A helical minibinder against a bacterial DUF2442 protein

The starting design is a 72-residue minibinder that lays its second and third helices against a bacterial DUF2442 domain-containing protein. All structures and binding effects described here are computed, not measured.

Target sequence: MLGTATLPKTNSQITSIEDDGFWLLVQNEEFFVPFDRYPDFQNATIQQIFNFEDDGDEFYWADLDIDIELDALRHPDRFPLIFQK

Starting design: GPTHAEIVEEMKRLLKEVLEAGKIESARRFLINSQVVKSGSTSPEFRNNLSKLRDKARAVLKRLKAEEAAAQ

The two are predicted to dock like this:
Amino acid sequence: MLGTATLPKTNSQITSIEDDGFWLLVQNEEFFVPFDRYPDFQNATIQQIFNFEDDGDEFYWADLDIDIELDALRHPDRFPLIFQK
Amino acid sequence: GPTHAEIVEEMKRLLKEVLEAGKIESARRFLINSQVVKSGSTSPEFRNNLSKLRDKARAVLKRLKAEEAAAQ
């Protein structure tokens, strides 16, 4: 541990951005993040989309205030959105 | 359906439960659900109110994860 230094970012990375979402590579598995489910990405800049934190279980885009749990990308039917309409 | 004010008050009550529970899963659920609620509105006031609550839940989540890592 490097004392007060922040921990390195894990091995997640964005592999492509498409008109309907983007792909995340997490430990050799790719997950699609659809803009329809996460609409605050739709007006985001490229820089904002690439600026995220990854703690192994979830991803956080601080500039956009978006949280995505990895399990929600694996099993979106098990994480219904309470106020979705 | 509920007004923005009613939703903010409900989210405050849920955040209180998160703070009292002190569990990673509770904070995680709050952040995921509140993000969906915030994403459904273009009201800057409403979005700002939810962001403030989410900042508190994120601080709790970060602290709890640090405590979990230290207990290894």

Much of the site is acidic. The binder's Lys38, Arg54 and Arg58 gather around Asp65 and Asp67 on a target strand, while its Arg28 pairs with target Asp57, Glu58 and Glu69. Nearby, binder Met11, Asn33, Val36 and Val37 meet a hydrophobic target loop running from Leu81 to Phe83. Each step edits the parent, meaning the best design so far.

Should V36A/R54M be adopted, the target is predicted to be held more weakly. In the parent, Val36 touches target Leu81, and Arg54 forms salt bridges with target Asp65 and Asp67 plus a hydrogen bond to the Asp65 backbone. Methionine offers no charge to replace it, but the variant has no reliable pose, and this step alone cannot separate the edits.

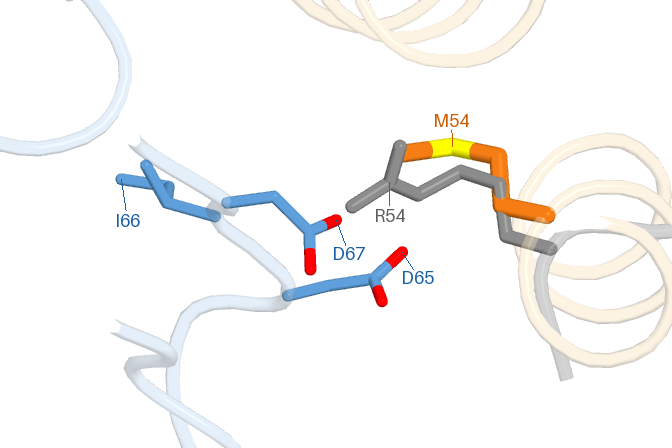
R54M beside target Asp65, Ile66 and Asp67, with the old side chain gray, the new one orange and target residues blue. Here and below, any dashes link polar atoms that lie close in one sampled model; the discussion ignores those that don't recur across predictions.

Under R28W/R29H/V36I, the computed affinity moves downward. Both arginines pair with target Glu69 in the parent, so their loss plausibly weakens attraction to the acidic patch, while isoleucine adds bulk beside target Leu81. The new contacts are uncertain.

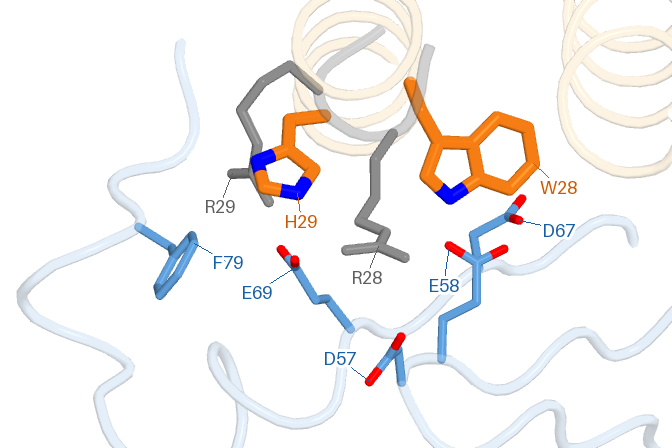
R28W and R29H laid onto the parent's pose, near target Asp57, Glu58 and Glu69.

If the binder is given K38Y/R54N, it is expected to bind worse. Both edits remove a positive partner of target Asp65. No clear pose emerges, and neutral tyrosine and asparagine probably cannot make up for the salt bridges.

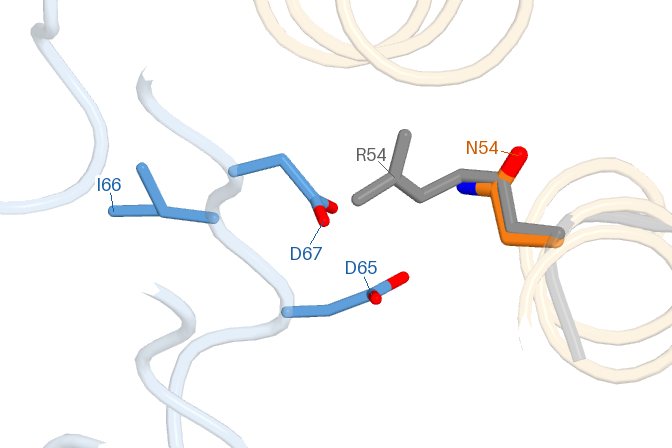
R54N on the parent's pose, with target Asp65, Ile66 and Asp67.

Should K38G/R54F be adopted, a weaker hold is again predicted. The same salt bridges are given up, this time for a glycine that may loosen the helix and an aromatic ring ill suited to carboxylates. The binder's placement is unresolved.

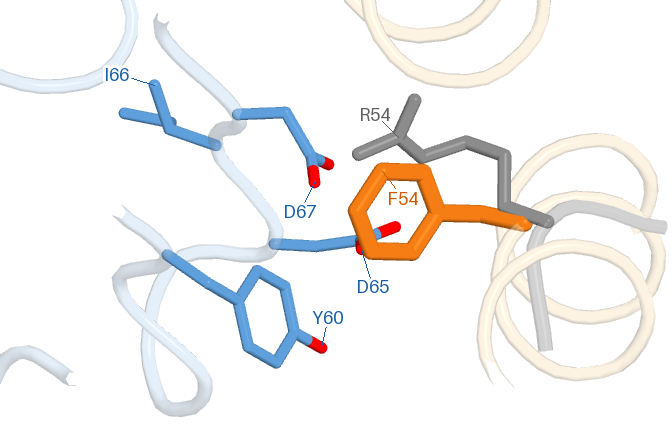
R54F on the parent's pose, with target Tyr60, Asp65 and Asp67.

Under L31K/S39K, modelled affinity falls. The parent's Leu31 rests against target Asp67 and its Ser39 against target Pro39. Without a dependable pose the cause stays open, but extra positive charge is evidently no guarantee of a gain, even on an acidic surface.

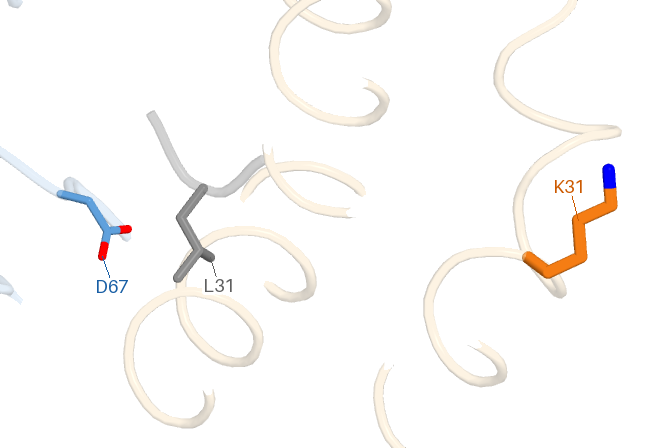
L31K on the parent's pose, beside target Asp67.

Given Q35H/V36L/R58A, the binder is expected to bind less well. The edits replace Gln35, which hydrogen-bonds to the backbone of target Asp67, enlarge the side chain facing target Leu81, and remove Arg58 from target Tyr60, Asp65 and Asp67. Any of these could matter, and the variant cannot be placed with confidence.

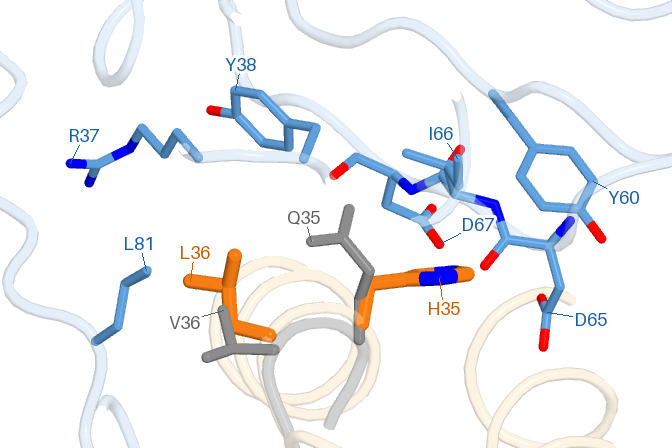
Q35H and V36L on the parent's pose, with target Ile66, Asp67 and Leu81.

Should V36A be adopted alone, the target is predicted to be held far more tightly. Valine presses against target Leu81, whereas alanine only grazes it. The smaller, helix-favoring residue may let the binder seat more comfortably, and binder Lys62 and Lys65 gain salt bridges to target Glu53 and Glu58, respectively. This variant becomes the parent. It also points to R54M as the damaging edit in the first step.

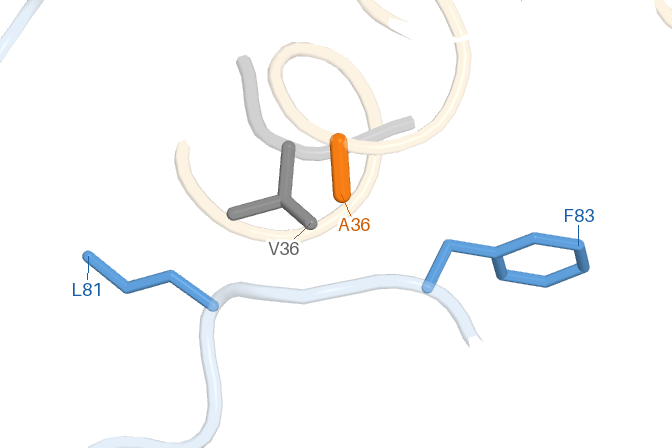
V36A beside target Leu81 and Phe83.

Under T3S/L31I/S39F, predicted affinity drops sharply. Binder Thr3 has no lasting target contact, but Leu31 meets target Asp67, and Ser39 touches target Pro39 and hydrogen-bonds to Asp40 beside it. Phenylalanine cannot make that bond and may crowd the spot, though no trustworthy pose confirms this.

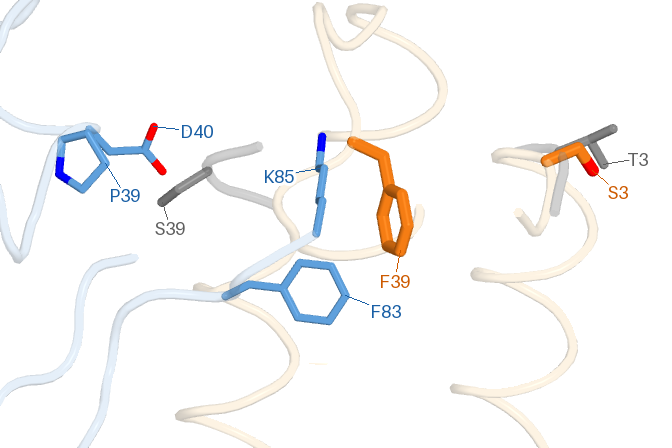
S39F and T3S on the parent's pose, with target Pro39, Asp40 and Phe83.

If the binder is given R28M, it is expected to bind far worse. Methionine keeps much of arginine's length but cannot form its salt bridges to target Asp57, Glu58 and Glu69. The variant finds no convincing pose, suggesting that charge is what counts here.

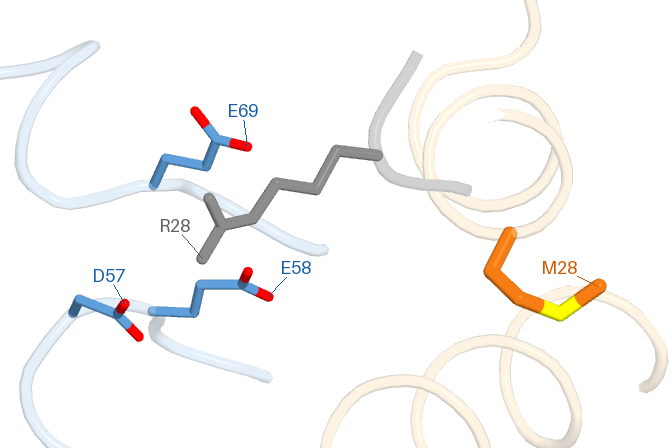
R28M on the parent's pose, with target Asp57, Glu58 and Glu69.

Should K65R be adopted, the modelled hold weakens. Binder Lys65 pairs with target Asp55, Asp57 and Glu58, whereas arginine pairs with Glu58 and Glu69. The bridges from binder Arg28 to target Asp57 and from binder Lys62 to target Glu53 also disappear. The broader headgroup seems to disturb the network despite carrying the same charge.

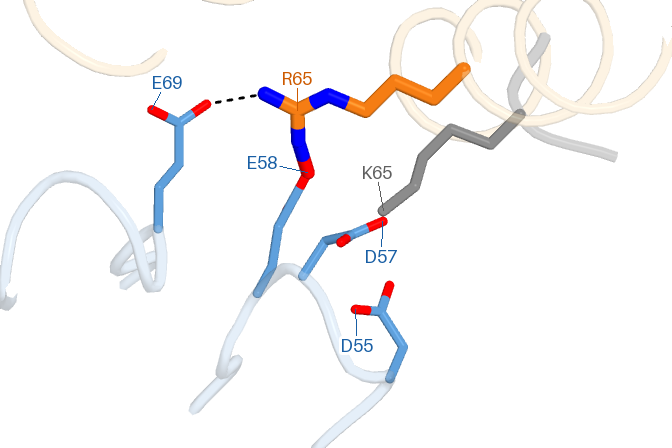
K65R among target Asp55, Asp57, Glu58 and Glu69.

Under G40K/R58I, computed affinity moves upward. Binder Lys40 hydrogen-bonds to the backbone of target Phe83, where glycine made no steady contact. Binder Ile58 gives up arginine's links to target Tyr60, Asp65 and Asp67, merely brushing the last. The pose shifts, taking binder Arg28 from target Asp57 and Glu58 toward Asp71. The new backbone bond may outweigh the losses, although neither edit is tested alone. Both are carried forward.

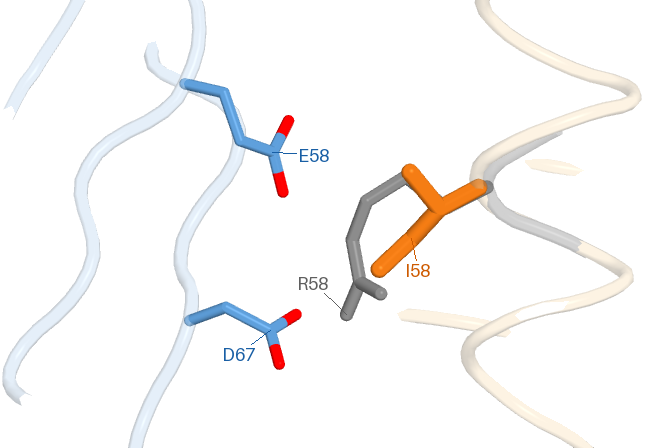
R58I near target Glu58 and Asp67, with the old binder laid onto the new pose.

If given N33E, the binder is predicted to bind much worse. Its Asn33 lies against target Leu81 and Ile82 and hydrogen-bonds to the Ile82 backbone. Glutamate's placement is uncertain, but a charged side chain with no hydrogen-bond donor probably suits this hydrophobic loop poorly.

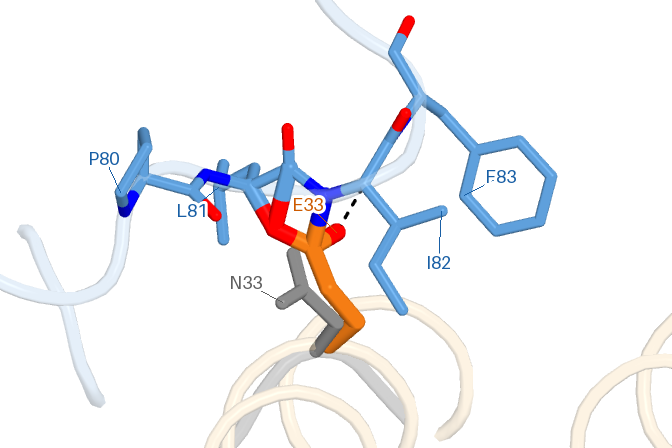
N33E beside target Leu81, Ile82 and Phe83.

Should S39N/K40L/R47N be adopted, a far weaker hold is expected. In the parent, Ser39 hydrogen-bonds to target Asp40, Lys40 reaches the target's Phe83 backbone, and Arg47 pairs with target Asp40 and Asp65. These polar links are all put at risk together, and no settled pose shows which matters most.

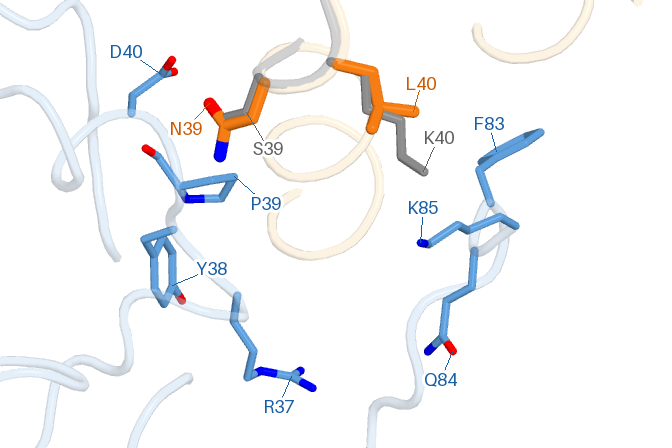
K40L and S39N on the parent's pose, with target Pro39, Asp40 and Phe83.

Under L14H/K38I, modelled affinity falls steeply. Binder position 14 has no steady target contact before or after, while Ile38 loses lysine's salt bridge and backbone hydrogen bond to target Asp65. The binder takes a different pose, perhaps through loss of that anchor, though histidine could also upset its own packing.

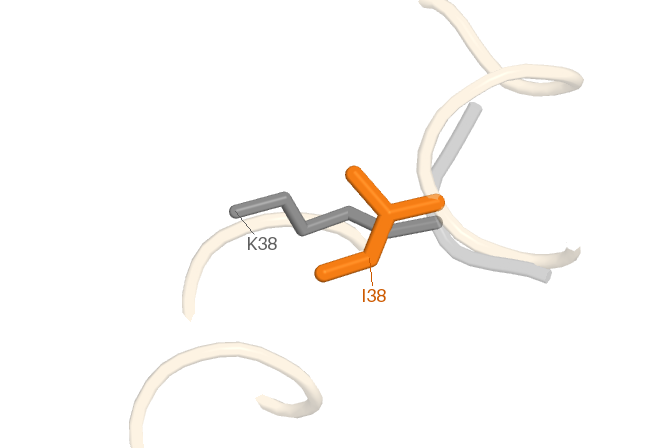
K38I, with the old binder laid onto the new pose.

If the binder is given K38T/S39A, it is expected to bind far worse. The pose again differs, and neither new residue keeps a steady contact. Threonine is probably too short, as well as uncharged, to engage target Asp65, and alanine lacks the hydroxyl that reached target Asp40.

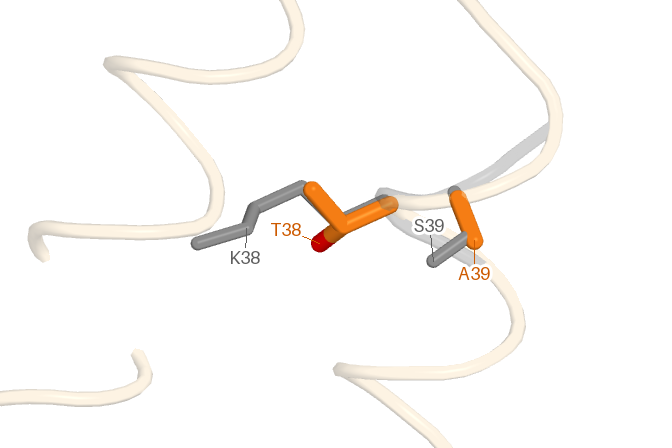
S39A and K38T, with the old binder laid onto the new pose.

Should E20A/I32R be adopted, the target is predicted to be held more weakly. Binder position 20 makes no steady contact either way. Binder Ile32 lies against target Ala72 and Phe79, while arginine keeps Phe79 and pairs with target Glu69. The pose shifts, and binder Arg28 trades target Asp71 and Ala72 for Glu58. These exchanges do not clearly explain the decline.

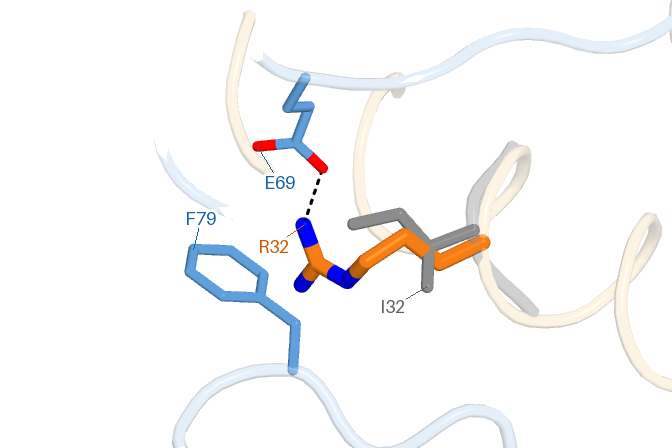
I32R near target Glu69 and Phe79, with the old binder laid onto the new pose.

Under I32R/I58R/E68K, predicted affinity rises. Binder Arg32 again meets target Glu69 and Phe79, and the restored Arg58 regains its hydrogen bond to target Tyr60 and its salt bridges to Asp65 and Asp67. Binder position 68 makes no steady contact as either residue. The pose shifts, returning binder Arg28 to target Asp57 and Glu58. Arg32 may work best with Arg58 securing the strand, but the individual contributions are not isolated. All three edits are kept.

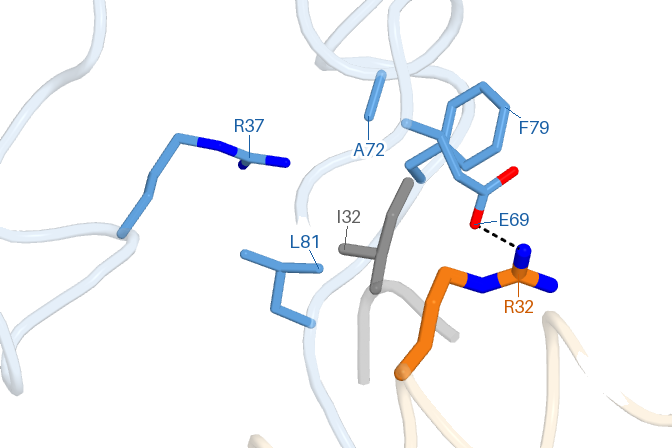
I32R with target Glu69, Ala72 and Phe79.

This variant is the best of the series and is predicted to bind far better than the start, from which it differs by I32R/V36A/G40K/E68K.

Final design: GPTHAEIVEEMKRLLKEVLEAGKIESARRFLRNSQAVKSKSTSPEFRNNLSKLRDKARAVLKRLKAEKAAAQ

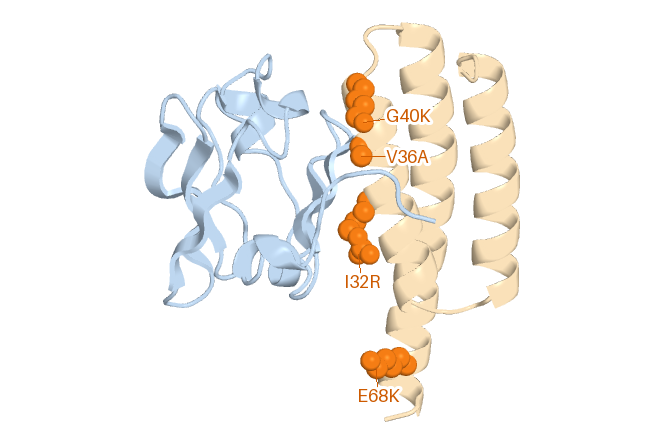
The final complex, with the target pale blue, the binder pale orange and side chains that differ from the start as orange spheres.

The predictions favor precisely placed positive charge: binder Arg54 and Lys38 at target Asp65, Arg28 at the acidic patch around target Glu58, and lysine rather than arginine at binder position 65. Arg32 and Arg58 extend this network in the best design, although their value is seen only alongside other edits. Along the target's hydrophobic loop, the predictions favor a small alanine at binder position 36 and a neutral, hydrogen-bonding asparagine at 33, with Lys40 a possible help. They argue against neutral replacements for Arg28 or Arg54 and against an acid at 33. Every variant that replaces binder Leu31, Lys38 or Ser39 also fares worse, always with accompanying edits, so keeping them is the cautious choice.